The target is the bacterial large ribosomal subunit protein bL21: MFAIIETGGKQIKVEEGQEIFVEKLDVNEGDTFTFDKVLFVGGDSVKVGAPTVEGATVTATVNKQGRGKKITVFTYKRRKNSKRKKGHRQPYTKLTIDKINA

The starting antibody Fv, numbered sequentially along each chain, is: VH: QVQLQQSGPGLVKPSQTLSLTCGISGDSINNVFSYWNWLRQSPSRGLEWLGRTWYYKSWSNDYAVSMKSRITINPDTSRNQFSLQLNSVTPEDTAVYYCARLSVSLGDSGLTLSNVWGRGTLVTVSS VL: QSVLTQPPSASGTPGQRVTISCSGSSSLSGSFAVNWYQQVPGKPPKLLIYYNRGRPSGVSDRFSGSKSGTSASLAISGLQSEDEADYYCEAWDDSLKESVFGGGTKLTVL

The two are predicted to dock like this:
Amino acid sequence: MFAIIETGGKQIKVEEGQEIFVEKLDVNEGDTFTFDKVLFVGGDSVKVGAPTVEGATVTATVNKQGRGKKITVFTYKRRKNSKRKKGHRQPYTKLTIDKINA
Amino acid sequence: QVQLQQSGPGLVKPSQTLSLTCGISGDSINNVFSYWNWLRQSPSRGLEWLGRTWYYKSWSNDYAVSMKSRITINPDTSRNQFSLQLNSVTPEDTAVYYCARLSVSLGDSGLTLSNVWGRGTLVTVSS
Amino acid sequence: QSVLTQPPSASGTPGQRVTISCSGSSSLSGSFAVNWYQQVPGKPPKLLIYYNRGRPSGVSDRFSGSKSGTSASLAISGLQSEDEADYYCEAWDDSLKESVFGGGTKLTVL
Repeated sequence: MFAIIETGGKQIKVEEGQEIFVEKLDVNEGDTFTFDKVLFVGGDSVKVGAPTVEGATVTATVNKQGRGKKITVFTYKRRKNSKRKKGHRQPYTKLTIDKINA
Repeated sequence: QVQLQQSGPGLVKPSQTLSLTCGISGDSINNVFSYWNWLRQSPSRGLEWLGRTWYYKSWSNDYAVSMKSRITINPDTSRNQFSLQLNSVTPEDTAVYYCARLSVSLGDSGLTLSNVWGRGTLVTVSS
Repeated sequence: QSVLTQPPSASGTPGQRVTISCSGSSSLSGSFAVNWYQQVPGKPPKLLIYYNRGRPSGVSDRFSGSKSGTSASLAISGLQSEDEADYYCEAWDDSLKESVFGGGTKLTVL
């Protein structure tokens, strides 16, 4: 069984026991989190959302709050035609999928 | 555009095996969002679901309880098609047989379901 | 006997709203969710409503679905002559891992 959830404006395919990385959630490490925007449940039981699957949830355990690898972002000042480098790391939440409740 | 092309004989003798094939264009048979069904329709029984094959990590089948002892549905990834075999047919198996795809796709407003049917094949079971 | 019960016929005049019921037996397990199909004579069935209220691309919003308990309804508003067809409900039995269809409803547009 798998599900497609929506979080942080993205659709993510998940299955029980999977570790996933999502846009940062306002949660603490060790918390149980519930995704309530389930768009689809696939496998032996097919359920399709309109727009979400009514009553379906995905529970997960929060493993880590973190930031991704640094990327270089260039900023230009128009009048001086100069560049400015800065590091940017996208915040994320790492979770382990505990159960798909469909 | 997804299309289903059915083929197979229209006349089968009692006690023989009914064998039909459904070819697929516009989708891959191992698409995890697609479910590949066989159904039939007769005036006396109406519309009946026979079974399905579907792929998630491996191939799986589900068969109607009434059909489990006689039915086999096989996917063929190399030909992008799936087959129906129904053993030991009787005249009560006379019907129009359909293959059908149930599938999910992402749209701007989220996921939606699509459903495509073959044209149907009349199979008559008679001596 | 069908696990899903539909009236054998329904009728209406152009512009009316008609409903077609689909009643499941208490033996269906899990959440009761119903697909609705239209079948014009000589054609295969076409999906109108999925999982009680979803509507595929290209299906008019004149078609809507609803559910209460083990009873579901298809509603057709602004009835048109091309709506004259057979209508089937379908549900998945998760305990038996099989799909079941209602007996169908013949809709006549008068």

Every structure and effect described here is computed, so each verdict rests on a prediction and not on an assay.

The first mutant combines VH F33W and VH Y56F. In the starting design, which serves as the template, VH Phe33 in CDR-H1 lies against the target's Phe2, Ile4 and Phe40, while VH Tyr56 in CDR-H2 touches the target's Phe2 and hydrogen-bonds to its Glu15. The pair is predicted to be severely damaging. No reliable binding mode emerges, so neither the larger ring nor the missing hydroxyl can be singled out.

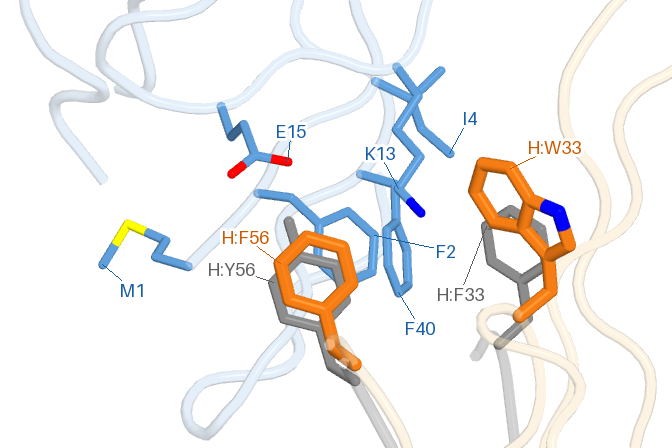
VH F33W and Y56F near target Phe2, Ile4, Glu15 and Phe40, with old side chains gray, new ones orange and target residues blue. These views use one predicted model apiece and draw its polar contacts as dashes; the description keeps to bonds found in a majority of the models.

VH F33W is next paired with VL K97Q, which removes a CDR-L3 salt bridge to the target's Asp44. This mutant is expected to hurt binding badly. Again the complex cannot be modelled with confidence. Tryptophan is common to both mutants, but its partner mutations could also be responsible.

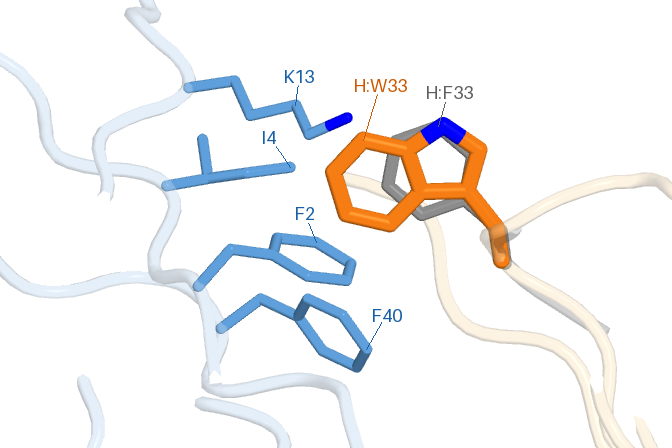
VH F33W, laid onto the template's pose, with target Phe2, Ile4 and Phe40.

VH L111F alters a CDR-H3 leucine that rests on the target's Ile4, Leu39 and Phe40. The mutation is predicted to be damaging. Phenylalanine reaches the same residues, but VL Tyr51 loses its hold on the target's Val46 and Val48, including a backbone hydrogen bond. The rigid ring may fit this hydrophobic patch less comfortably than a branched chain.

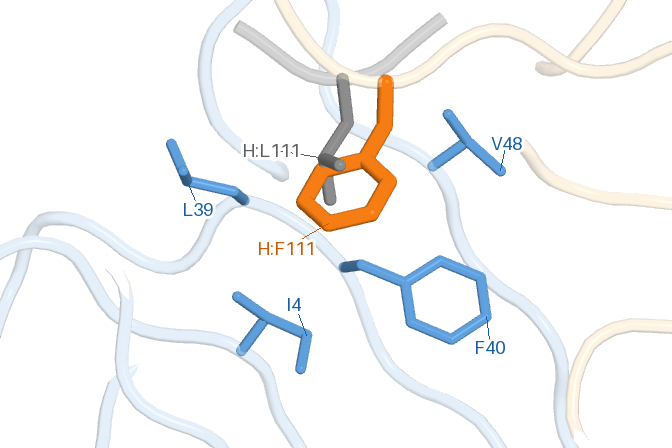
VH L111F beside target Ile4, Leu39 and Phe40.

Another mutant joins VH F33W, over the target's Phe2, Ile4 and Phe40, to VH I29G, at a CDR-H1 position with no stable target contact. Together they are expected to help, and this mutant becomes the template. VH Trp33 keeps the target's Phe2 and Phe40 and trades Ile4 for Gly42, Gly43 and Val46, while VH Leu106 settles against the target's Ile4 and Gln11. VH Gly29 makes no steady contact. It may give the loop freedom to seat the larger indole, although the two contributions cannot be separated.

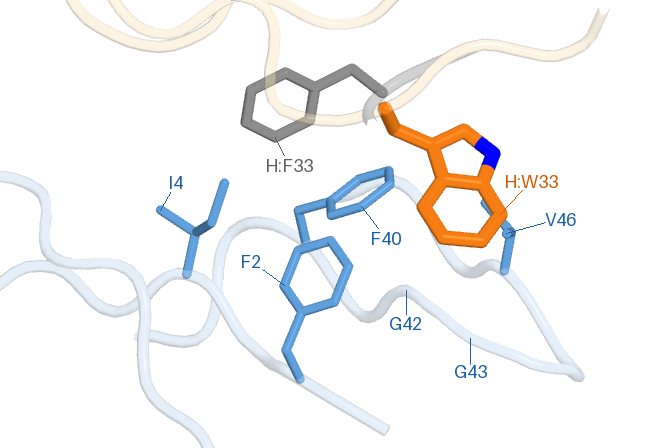
VH F33W among target Phe2, Ile4, Phe40, Gly42, Gly43 and Val46.

VH Y56N replaces a tyrosine that now contacts the target's Met1, Phe2 and Gly43 and hydrogen-bonds to Glu15 and the Met1 backbone. The prediction is that this hurts. Asparagine still touches the target's Phe2 and finds a hydrogen bond to Lys13, but gives up the rest. A small amide probably cannot cover the surface that an aromatic ring does.

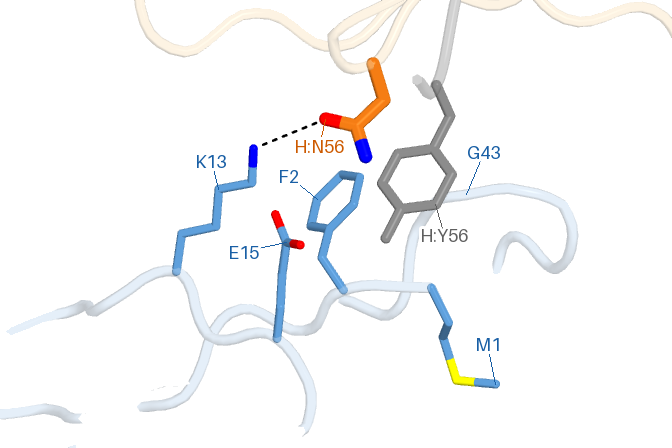
VH Y56N with target Met1, Phe2, Lys13, Glu15 and Gly43.

VH W33F restores the original residue where tryptophan spans the target's Phe2, Phe40, Gly42, Gly43 and Val46. It comes with VL Y51F, in CDR-L2 against the target's Val48. The predicted damage is large. VH Phe33 retains only the target's Phe2 and Phe40, and VH Leu106 leaves Ile4, although VL Phe51 adds Val46 and Lys47. The smaller footprint at VH 33 is a plausible cause, but the lost VL hydroxyl may also matter.

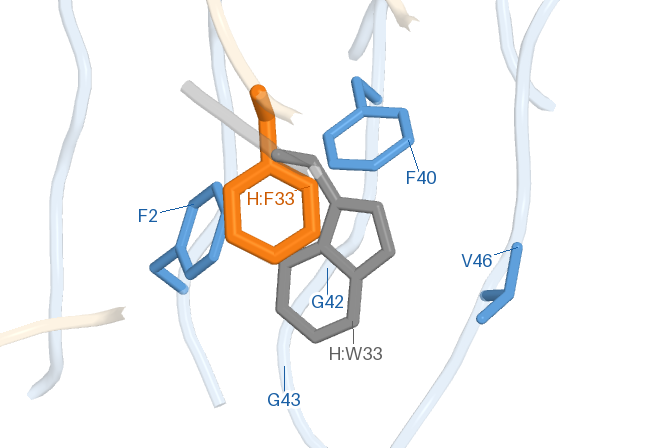
VH W33F with target Phe2, Phe40, Gly42, Gly43 and Val46.

VH V32L lengthens a CDR-H1 residue that touches the target's Ile4, and VL Y50N replaces a framework tyrosine lying on the target's Val48. This combination is expected to hurt greatly. Both new side chains merely graze the target, VH Leu106 and VL Tyr51 lose their packing, and VL Asp94 comes close to the like-charged target Asp44. Asparagine is a poor chemical match for valine, though either mutation could have loosened the interface.

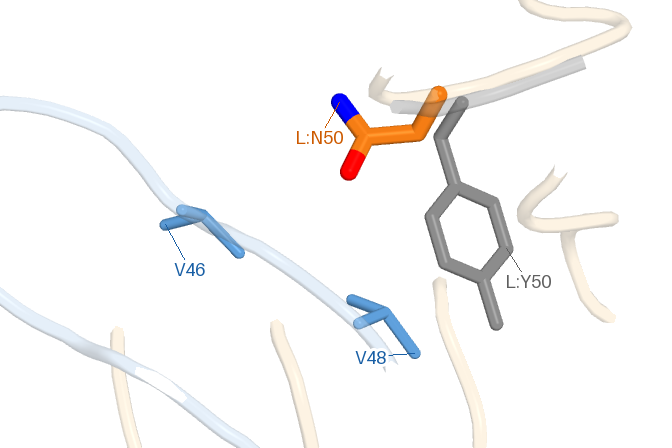
VL Y50N near target Val46 and Val48, with the old binder laid onto the new pose.

VH L106Y changes the CDR-H3 leucine against the target's Ile4 and Gln11, accompanied by VL Y51F at the target's Val48. The mutant is predicted to be strongly damaging. VH Tyr106 additionally reaches the target's Lys13 and VL Phe51 reaches Phe40, but the antibody shifts and VL Tyr50 comes off Val48. The added bulk may force a less favorable seating, and the new contacts evidently do not compensate.

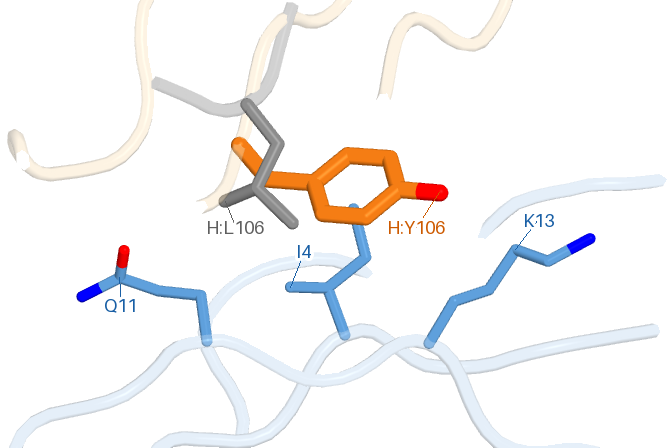
VH L106Y beside target Ile4, Gln11 and Lys13.

VH Y56F removes the hydroxyl of the tyrosine that hydrogen-bonds to the target's Met1 backbone and Glu15, while VH L106H puts a polar ring at the target's Ile4 and Gln11. A large loss of affinity is expected. VH Phe56 lies against the target's Phe2 and Glu15 without those bonds, and VH His106 hydrogen-bonds to Gln11 but no longer covers Ile4. Either sacrifice could account for the result.

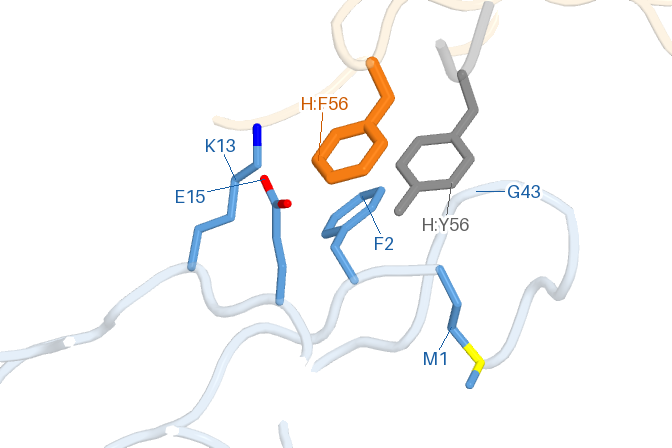
VH Y56F with target Met1, Phe2, Glu15 and Gly43.

VH W54Y acts alone on a CDR-H2 tryptophan that lies over the target's Gly43 and Asp44. It is predicted to be advantageous and is carried into the template. Tyrosine touches the same residues, so the contacts do not explain the gain. A smaller ring with a polar tip may simply suit this acidic loop better.

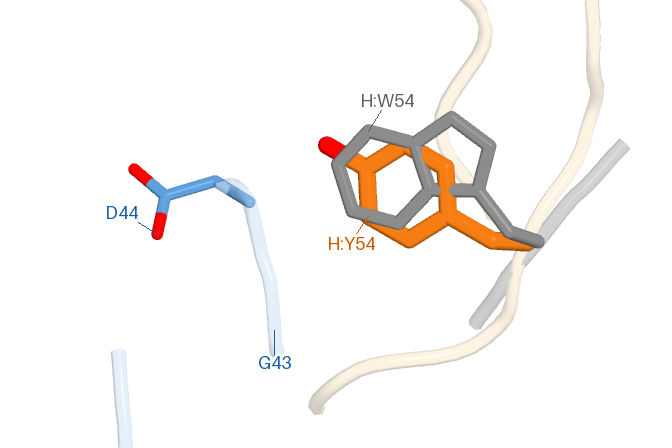
VH W54Y against target Gly43 and Asp44.

In the new template, VH Tyr56 contacts the target's Met1, Phe2 and Gly43 and keeps its hydrogen bond to the Met1 backbone. VH Y56F is now combined with VL G54A, at a CDR-L2 glycine that just brushes the target's Ala50. The two are expected to hurt considerably. VH Phe56 loses the hydrogen bond and exchanges the target's Gly43 for Glu15, while VL Ala54 remains peripheral. VL Lys97 regains its salt bridge to the target's Asp44, which had lapsed in the template, but this is not enough. Alanine might strain a loop that needs glycine, though the contacts do not show it.

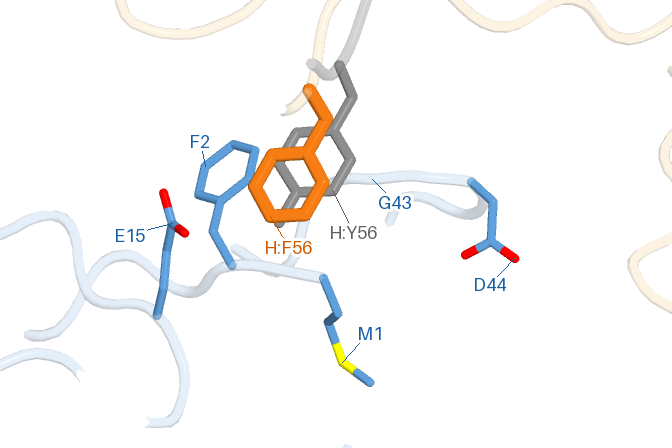
VH Y56F near target Met1, Phe2, Glu15 and Gly43.

VH Y56F, at the same site, is then paired with VH L111F, where leucine now touches the target's Ile4 and Leu39. Heavy damage is predicted. VH Phe111 adds the target's Phe40, but VH Trp33 leaves Ile4, and VH Phe56 holds only Met1 and Glu15. Crowding around the target's Ile4 may contribute.

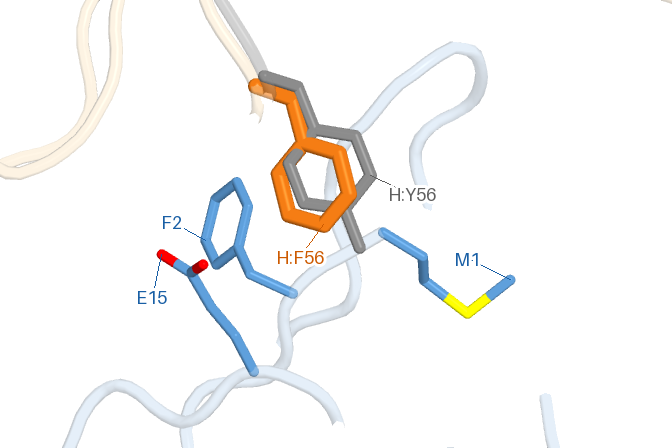
VH Y56F with target Met1, Phe2 and Glu15, the old binder laid onto the new pose.

VH L111F by itself changes only that leucine on the target's Ile4 and Leu39. It is expected to hurt substantially. The phenylalanine swaps the target's Leu39 for Phe40, and its backbone hydrogen-bonds to Gln11. This mutation alone is thus enough for a large predicted loss, suggesting that shape matters here as well as hydrophobicity.

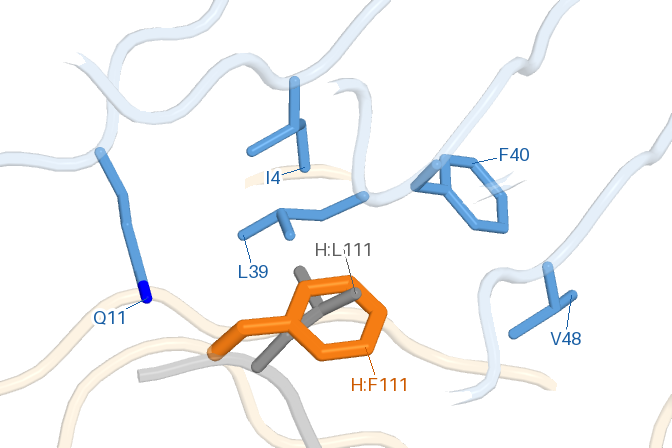
VH L111F among target Ile4, Gln11, Leu39 and Phe40.

VH L113S shortens a CDR-H3 leucine that rests on the target's Val48. The mutation is predicted to be very damaging. Serine makes no lasting contact and the antibody moves, separating VH Tyr35 from the target's Val46, VH Leu111 from Leu39 and VL Tyr50 from Val48. The leucine probably acts as a hydrophobic anchor that keeps its neighbors in place.

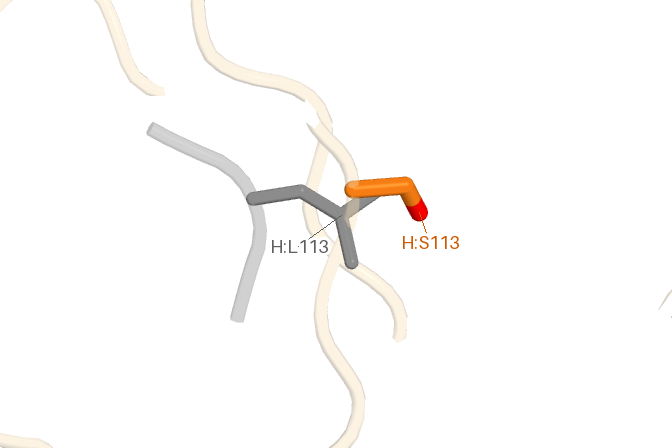
VH L113S with the old binder laid onto the new pose and no target residue near enough to draw.

VH Y56F, over the target's Met1, Phe2 and Gly43, is next combined with VL K97Q, at a lysine with no steady contact in this template. Binding is expected to suffer greatly. VH Phe56 keeps its packing and adds the target's Glu15, but loses the Met1 hydrogen bond. VH Trp33 and VH Leu106 both leave the target's Ile4, though VH Val32 moves onto it. VL Gln97 remains unengaged, and being neutral it cannot form a salt bridge with the target's Asp44, which may be part of the cost.

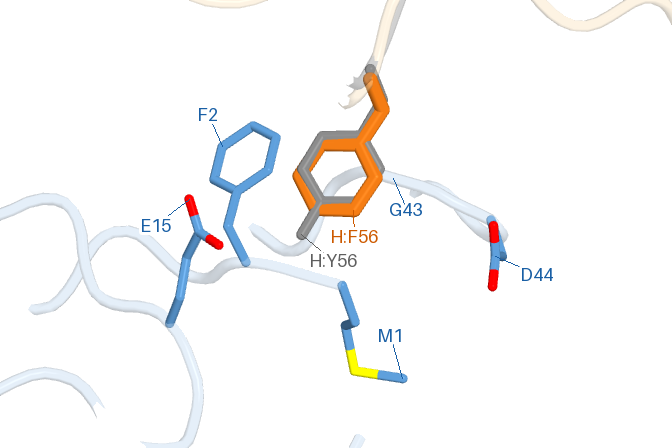
VH Y56F beside target Met1, Phe2, Glu15 and Gly43.

VH Y56F is also paired with VL Y50I, so that one mutation faces the target's Met1, Phe2 and Gly43 and the other its Val48. This pair is predicted to be advantageous, and both mutations enter the template. VH Phe56 covers the target's Met1, Phe2, Glu15 and Gly43, VL Ile50 stays on Val48, and VL Lys97 forms its salt bridge with Asp44. The phenylalanine touches the same residues as in the preceding mutant, so the partner mutation probably makes the difference. Isoleucine may nest well against valine, but neither mutation is tested alone.

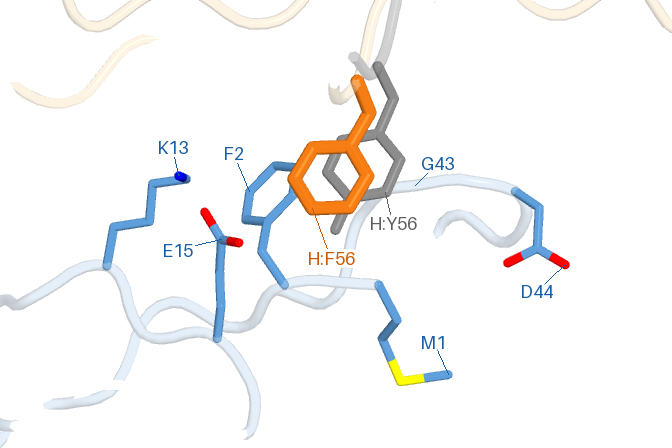
VH Y56F with target Met1, Phe2, Glu15, Gly43 and Asp44.

On this template, VH L111F again replaces the leucine touching the target's Ile4 and Leu39. It is expected to hurt. The ring trades the target's Leu39 for Phe40, VH Trp33 slides from Ile4 and Lys13 toward Phe40 and Val46, and VL Arg53 loses a hydrogen bond to the target's Ala50 backbone. As before, the bulkier side chain appears to disturb the surrounding fit.

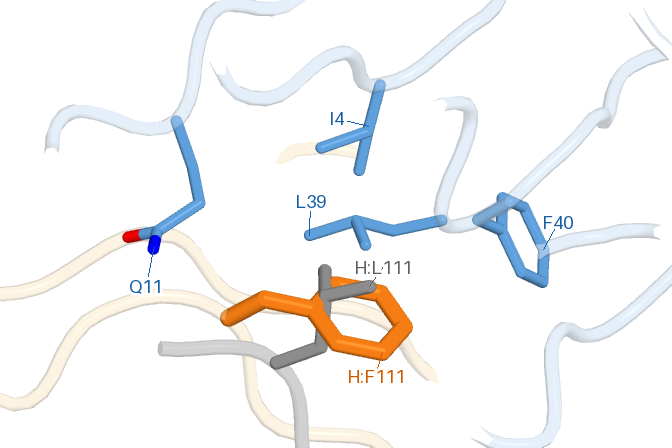
VH L111F near target Ile4, Leu39 and Phe40.

The best design therefore carries VH I29G, F33W, W54Y and Y56F with VL Y50I, and is predicted to bind far better than the starting antibody, with a confidently modelled interface. Its sequence is: VH: QVQLQQSGPGLVKPSQTLSLTCGISGDSGNNVWSYWNWLRQSPSRGLEWLGRTYYFKSWSNDYAVSMKSRITINPDTSRNQFSLQLNSVTPEDTAVYYCARLSVSLGDSGLTLSNVWGRGTLVTVSS VL: QSVLTQPPSASGTPGQRVTISCSGSSSLSGSFAVNWYQQVPGKPPKLLIIYNRGRPSGVSDRFSGSKSGTSASLAISGLQSEDEADYYCEAWDDSLKESVFGGGTKLTVL

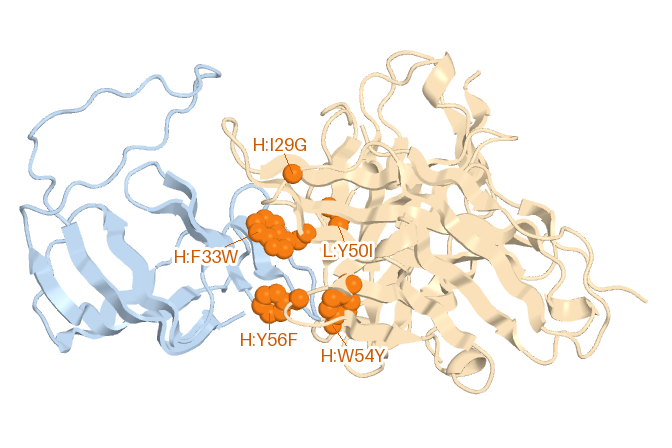
The final complex, with the target pale blue, the binder pale orange and the side chains that differ from the start as orange spheres.

The predictions favor a binder that covers the target's hydrophobic strand residues Phe2, Ile4, Leu39 and Phe40 with closely fitting nonpolar side chains. These are tryptophan at VH 33, together with glycine at VH 29, valine at VH 104, and leucine at VH 106 and 111. The target's Val48 is best served by leucine at VH 113, flanked by VL Ile50 and VL Tyr51. Near the target's Met1 and Phe2, VH 56 favors an aromatic ring, with phenylalanine succeeding only alongside VL Y50I.

The target's Gly43 and Asp44 favor tyrosine over tryptophan at VH 54 and take backbone hydrogen bonds from VH Tyr35 and VH Arg52. Its acidic Glu15 and Asp44 pair with VH Lys57 and VL Lys97. The clearest things to avoid are phenylalanine at VH 111 and small polar residues at VH 56 or 113. Rings at VH 106, asparagine at VL 50, phenylalanine at VL 51 and glutamine at VL 97 also look unfavorable, although they appear only in double mutants.